The target was a YhcG N-terminal domain-containing protein from Melaminivora suipulveris.

Target sequence: MATDVLGHRHPEAALLGELRELIAQARQHVAQTANSTLTLLYWRVGTRIQREVLQDGRADYGAQIVATVSRQLVREYGQGFGVRSLRRMIQFAEGFADEAVAATLARVRKSAPGGFGDA

Starting minibinder: MSKEERIRKRARDFLETPAFMDAILLFFELKKAGYEDKARELEEKFFGEEDGLTPEERLKKLKEFVRELLQ

Predicted structure:
Amino acid sequence: MATDVLGHRHPEAALLGELRELIAQARQHVAQTANSTLTLLYWRVGTRIQREVLQDGRADYGAQIVATVSRQLVREYGQGFGVRSLRRMIQFAEGFADEAVAATLARVRKSAPGGFGDA
Amino acid sequence: MSKEERIRKRARDFLETPAFMDAILLFFELKKAGYEDKARELEEKFFGEEDGLTPEERLKKLKEFVRELLQ
Repeated sequence: MATDVLGHRHPEAALLGELRELIAQARQHVAQTANSTLTLLYWRVGTRIQREVLQDGRADYGAQIVATVSRQLVREYGQGFGVRSLRRMIQFAEGFADEAVAATLARVRKSAPGGFGDA
Repeated sequence: MSKEERIRKRARDFLETPAFMDAILLFFELKKAGYEDKARELEEKFFGEEDGLTPEERLKKLKEFVRELLQ
């Protein structure tokens, strides 16, 4: 109601500060969770494609399946599944074991802001 | 290919065409090679979604960090 040119307290400043902190902590937690979830997803995508390629045995099958799958996944889920990205996901699966990825991502989640993890 | 060569490859790939997967690969290569301090810095910049930065400012900071890896 009255704005206080006469030096009145501004109780809304403390409220806004607290609300800004809550919003920032929530946004940071969501972003960390999303990035960790996508990292694990992409490792699993790479693993599934790698298994498919190894099961077939044809020399050209790997390139063919990546292009085909990419075309469909880009249509449905966007450019994060382009051919370049799928090849990187396969390289990720080839270079890093499940346990190493899981352990690393568990540590990343532990570094999330404390605002929601314990409340 | 040596661990340093793999790290440089991923860093150059990221600087040429910044992509989520190249940052992931760089992070895991740093971890695998034992460069824990550098991996932690990348983790904070990539996974942490730091403090009110626009996507453009975040990308700029990521590029600066990655360029330092190539020095």

All structures and changes in binding described here were computed, and none was measured.

## Candidate 1: F20→E/K32→I

Both swaps were in the binder's second helix, where F20 lay against target N35, L38 and Y42, and K32 against target F96. The candidate scored below the starting design, which remained the running best. I32 still reached F96, but E20 kept only Y42, now with a hydrogen bond. Losing the ring's coverage may have been the cost, though neither swap was tried alone.

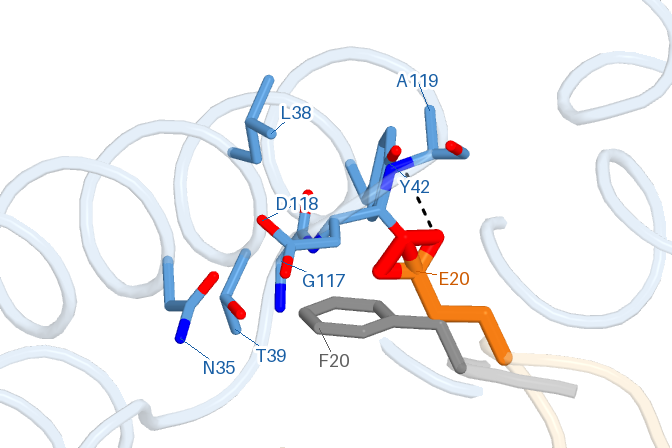
F20→E near target N35, L38, T39 and Y42, with the old side chain gray, the new one orange and target residues blue. These views use one predicted model apiece and draw its polar contacts as dashes; the text follows the consensus of the predictions, so the two can differ.

## Candidate 2: F28→H

Binder F28, in the same helix, sat among target T39, F92, F96, V101 and T104. Computed binding went down sharply with histidine, and no reliable bound structure emerged. A smaller, polar ring was probably a poor match for this largely hydrophobic pocket.

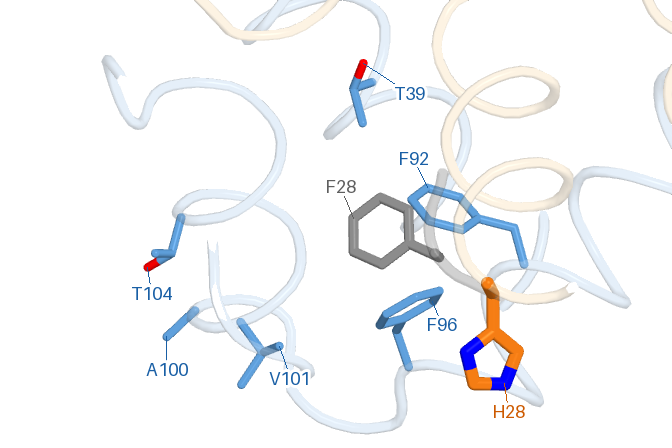
F28→H amid target T39, F92, F96, V101 and T104.

## Candidate 3: F46→M

F46, in the binder's third helix, only grazed target N35. Methionine was predicted to be deleterious, and left the binder's placement uncertain. So faint a contact does not explain the result; the ring may have supported the binder's own fold.

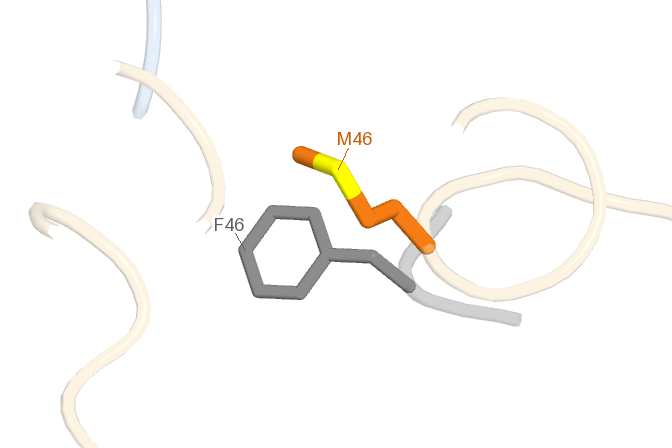
F46→M, with no target residue close enough to be drawn.

## Candidate 4: M21→Q/L53→G

Binder M21, in the second helix, nestled among target Y42, R88, M89 and F92, while L53, in a loop, had no lasting target contact. The pair scored far below the running best and gave no dependable complex. A polar amide among nonpolar groups could have been responsible, as could a loop loosened by glycine.

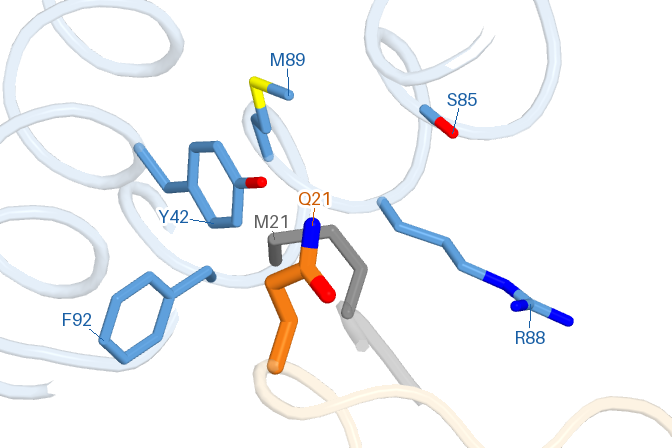
M21→Q among target Y42, S85, R88, M89 and F92.

## Candidate 5: K31→V

K31, in the binder's second helix, held its positive charge near target R107. With valine, computed binding went up, and this became the running best. V31 rested on target T104, and binder E36 formed a salt bridge with R107. Binder F27 also reached target V108, and F28 reached L105, though binder E49 left target A31. The likely benefit was replacing charge repulsion with a compact nonpolar contact.

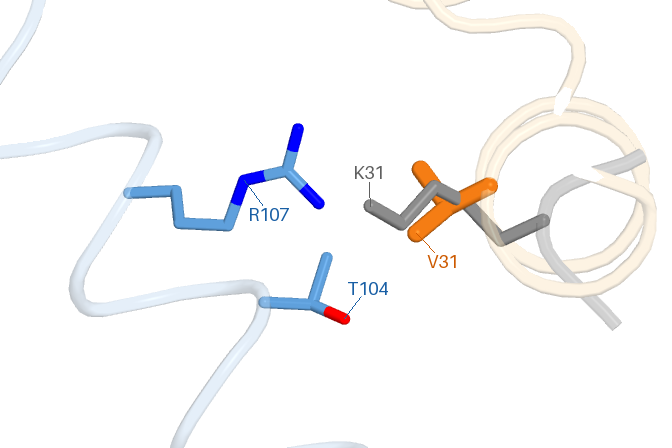
K31→V beside target T104 and R107.

## Candidate 6: L25→G/E29→R

On the binder's second helix, L25 leaned on target R88 and F92, and E29 on target F96. Together the swaps were predicted to be strongly deleterious, and the complex could not be modelled with confidence. Glycine removes a hydrophobic side chain and tends to weaken helices, a plausible cause, but the charge reversal may also have mattered.

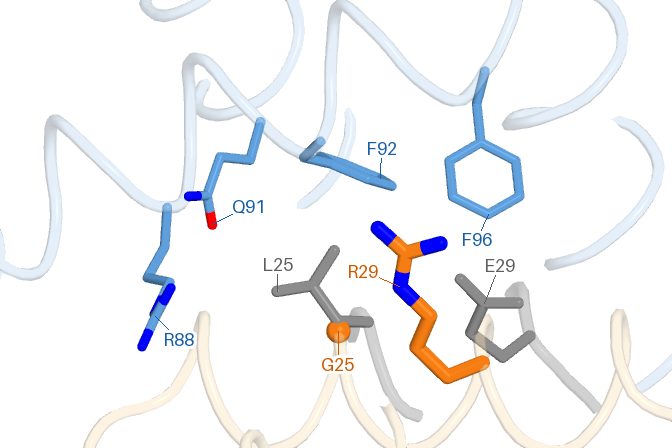
L25→G/E29→R with target R88, Q91, F92 and F96.

## Candidate 7: L25→R/F28→I

Binder L25 and F28 both touched target F92, with L25 also against R88 and F28 filling the pocket around F96 and V101. The candidate scored far below the running best, with no trustworthy placement. Arginine may have been repelled by R88, and isoleucine may have underfilled the pocket; their effects could not be separated.

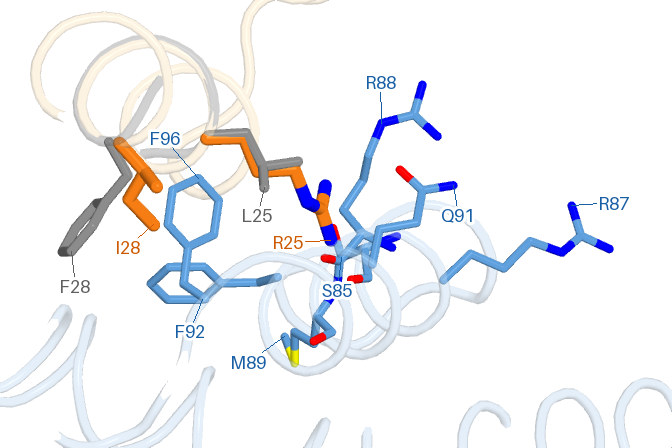
L25→R/F28→I laid onto the earlier design's pose, near target R88, F92 and F96.

## Candidate 8: V31→W/F46→L

Binder V31 touched target T104, and the backbone of binder F46 was hydrogen-bonded to target N35. Computed binding fell steeply, and no convincing complex was found. Tryptophan may have been too bulky, but losing the ring at 46 had already been unfavorable in candidate 3, so either swap could have contributed.

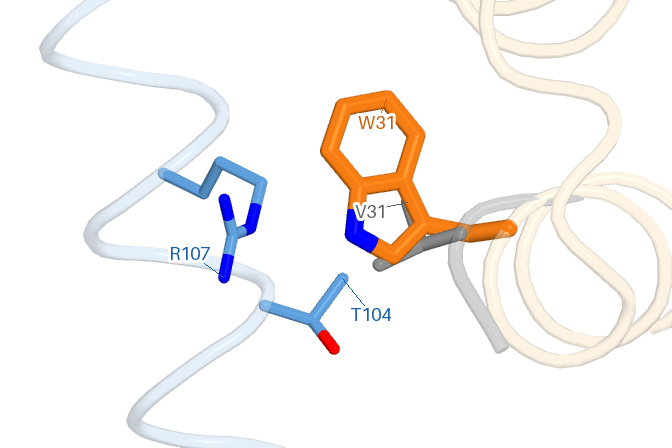
V31→W next to target T104 and R107.

## Candidate 9: F47→Y

F47, in the binder's third helix, lay on target N35 and shared a backbone-to-backbone hydrogen bond with target Q32. The tyrosine version scored below the running best. Y47 stayed on N35, but the Q32 bond disappeared and the hydroxyl found no partner. Elsewhere, binder R40 bonded to target S111 and binder E29 left target F96. In this setting the hydroxyl apparently disturbed the fit with little in return.

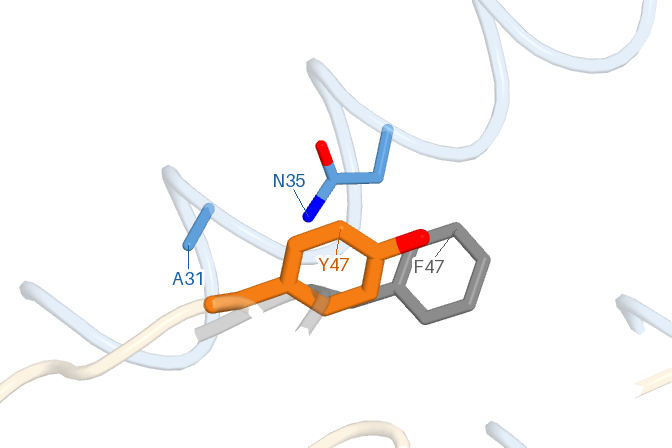
F47→Y near target A31 and N35, with the old binder laid onto the new pose.

## Candidate 10: G48→H/K60→E

G48, at the end of the binder's third helix, brushed target Q28, A31 and Q32, while K60, in the fourth helix, made no consistent target contact. The pair was predicted to be beneficial, and both swaps were carried forward. H48 settled against target Q28, Q32 and A112, whereas E60 stayed off the interface. Filling the space beside the glycine seemed the likelier reason, though an indirect effect of E60 was not excluded.

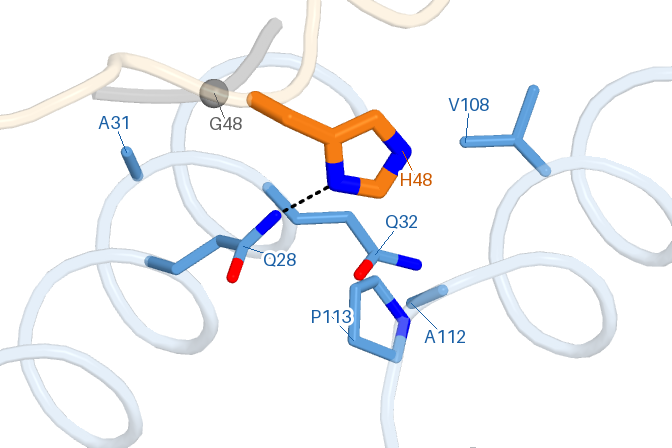
G48→H among target Q28, A31, Q32, V108, A112 and P113.

## Candidate 11: F47→Y

This swap was repeated on the binder now carrying H48 and E60, where F47 touched target N35, L105 and V108 and had its backbone bond to Q32. The candidate scored above the running best and replaced it.

Y47 kept the Q32 bond, lay against N35, S36 and V108, and hydrogen-bonded to target T39 and, through backbone, to N35. Binder E43 gained a salt bridge to target R107, while binder H48 and E49 bonded to target S111 and N35, respectively. Neighboring H48 may have seated the helix so that the hydroxyl could reach a partner it lacked in candidate 9.

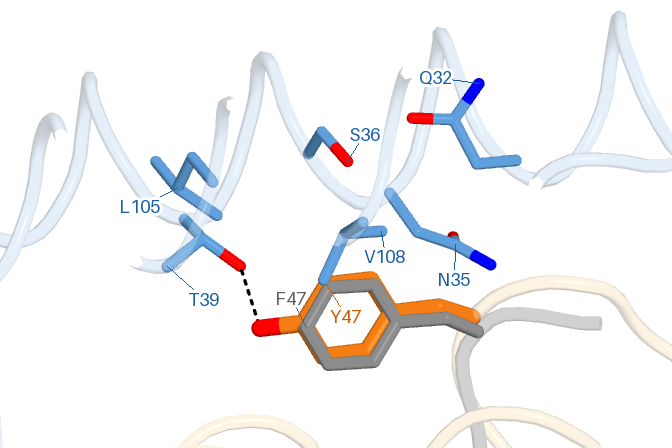
F47→Y with target Q32, N35, S36, T39, L105 and V108.

## Candidate 12: D51→P

D51, in the loop after the binder's third helix, rested against target A24. Proline sent computed binding far down. P51 made no lasting target contact, and binder E43 lost its bonds to target R107 and S111, although binder E49 gained a salt bridge to target R27. In this background, the stiffer loop may have shifted the preceding helix.

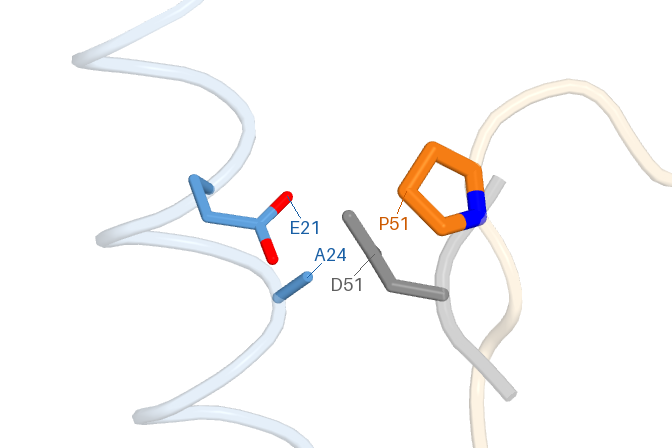
D51→P near target E21 and A24, with the old binder laid onto the new pose.

## Candidate 13: E29→T

Binder E29 lay along target F96. Threonine was predicted to be strongly deleterious. T29 scarcely reached that ring, while binder K32 gained a hydrogen bond to the backbone of target G95. A short, branched residue probably covered F96 less well and suited the helix less, but the contacts hardly explained so large a drop.

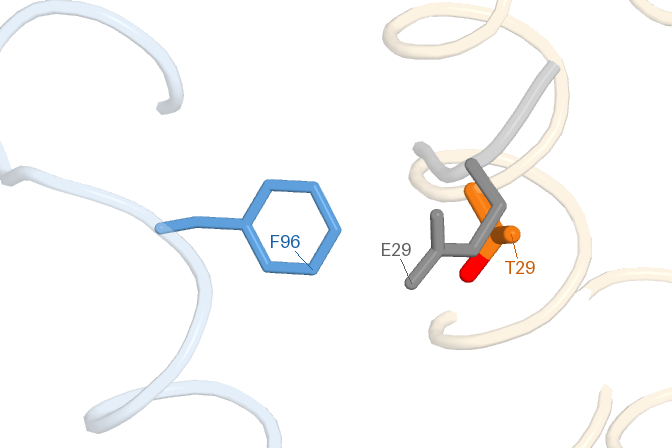
E29→T beside target F96.

## Candidate 14: F27→Y/D51→P

F27, in the binder's second helix, sat on target T104 and V108, and binder D51 on target A24. Computed binding rose, and the running best took on both swaps. Y27 kept the ring's contacts and added a hydrogen bond to target R107. P51 now touched target A24 and Q28, and binder H48 bonded to the backbone of target V108.

Since proline alone had scored far lower, Y27 may have steadied an arrangement in which the rigid loop fitted. Tyrosine was not tried alone, so the proline's contribution remained unknown.

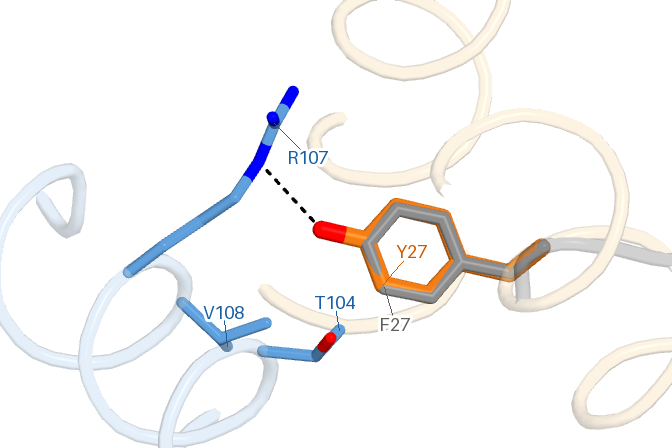
F27→Y with target T104, R107 and V108.

## Candidate 15: T17→D

T17, in the loop before the binder's second helix, touched target R84 and made a backbone hydrogen bond to it. Aspartate was predicted to be neutral and was not kept. D17 preserved the backbone bond and traded the close packing for a salt bridge. The charge pair may only have repaid the lost contact and the cost of shedding water.

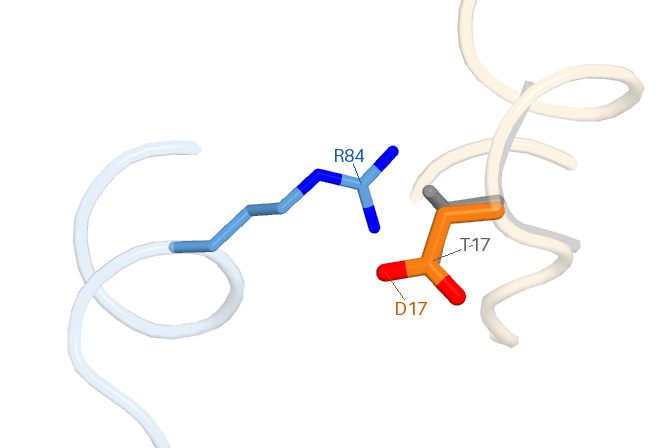
T17→D beside target R84.

## Candidate 16: A19→W/V31→W

Binder loop residue A19 just skimmed target R84, and binder V31 sat on target T104. This candidate scored far below the running best. W19 lay against target R84 and S85, and W31 against T104 and R107. However, binder D13 and T17 lost their backbone bonds to R84, and binder M21 left S85. The bulky rings probably displaced better interactions, though neither could be singled out.

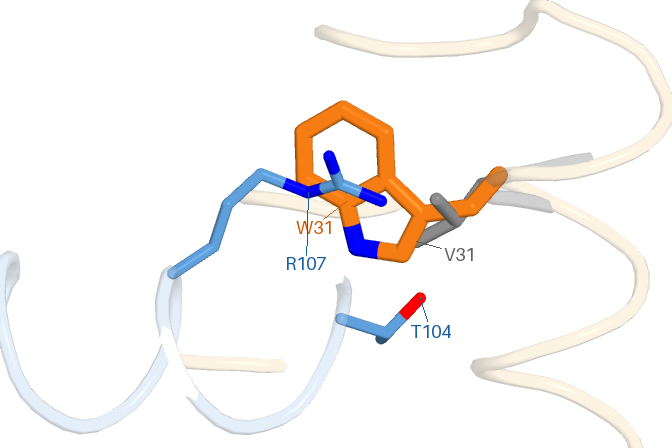
V31→W against target T104 and R107.

## Candidate 17: F28→Q

Binder F28 was enclosed by target T39, F92, F96, V101, T104 and L105. With glutamine, computed binding dropped heavily and no credible bound arrangement remained. As with histidine, the likely problem was a polar group in a pocket suited to a large hydrophobic ring.

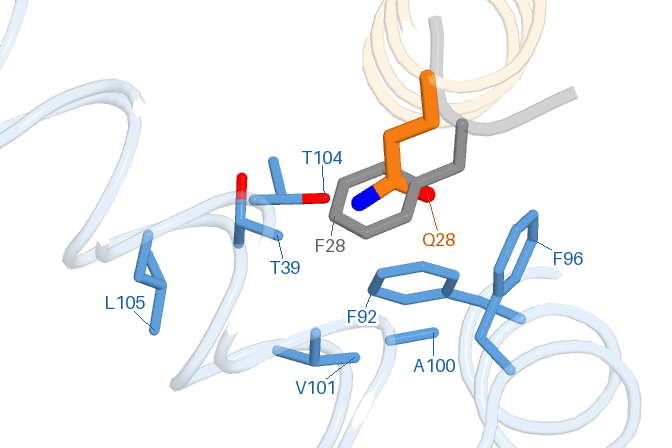
F28→Q amid target T39, F92, F96, V101, T104 and L105.

## Candidate 18: H48→S

Binder H48 contacted target Q32, S111, A112 and P113, with hydrogen bonds to S111 and the backbone of V108. Serine was predicted to be highly deleterious. S48 made only a glancing contact with Q32, and binder Y47 and E49 lost their bonds to target N35. Serine was apparently too short to span the gap, supporting the idea that histidine also positioned its neighbors.

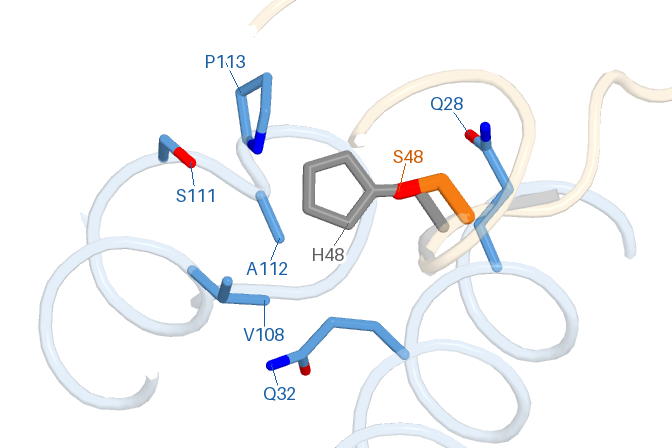
H48→S among target Q28, Q32, V108, S111, A112 and P113.

## Candidate 19: E43→I

E43, in the binder's third helix, formed a salt bridge with target R107, touched V108 and hydrogen-bonded to S111. The isoleucine version scored far below the running best. I43 had no stable target contact, and the bonds from binder Y27 to R107 and from binder H48 to the V108 backbone also vanished. The carboxylate had probably organized this polar cluster in a way a hydrocarbon could not.

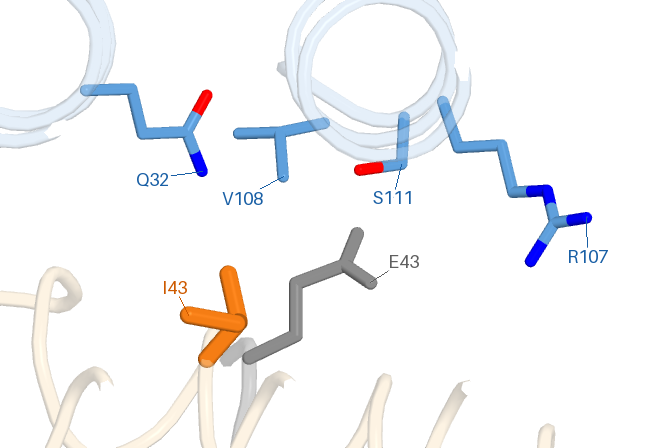
E43→I near target Q32, R107, V108 and S111.

## The best design and what the predictions favor

Candidate 14 was the best overall, carrying F27→Y/K31→V/F47→Y/G48→H/D51→P/K60→E. It scored far above the starting design, and its interface was predicted with confidence.

Final sequence: MSKEERIRKRARDFLETPAFMDAILLYFELVKAGYEDKARELEEKFYHEEPGLTPEERLEKLKEFVRELLQ

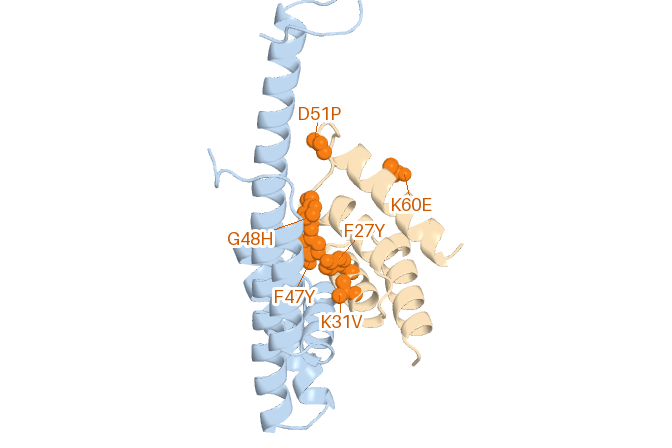
The whole final complex, with the target pale blue, the binder pale orange and side chains that differ from the start as orange spheres.

The predictions favored a hydrophobic face on the binder's second helix, centered on phenylalanine at 28 in the target pocket around F92, F96 and V101. Binder F20, M21, I24 and L25 extended that face toward target Y42 and R88, though I24 was never varied and the others changed only in pairs. Position 29 preferred long glutamate to threonine beside target F96.

Around target R107, the favored binder had small, nonpolar valine at 31, glutamate at 43 and a hydrogen-bonding tyrosine at 27. Binder D13 and D22 also supplied acidic partners for target R88, and D22 for R84, but another acid at 17 added nothing. The third helix did best with phenylalanine at 46 and histidine at 48 reaching target S111. Tyrosine at 47 was favored only once H48 and E60 were present, and proline at 51 only alongside Y27.

The predictions argued against polar residues at binder position 28, lysine facing target R107, isoleucine at 43 and serine at 48, and less directly against tryptophans at 19 and 31.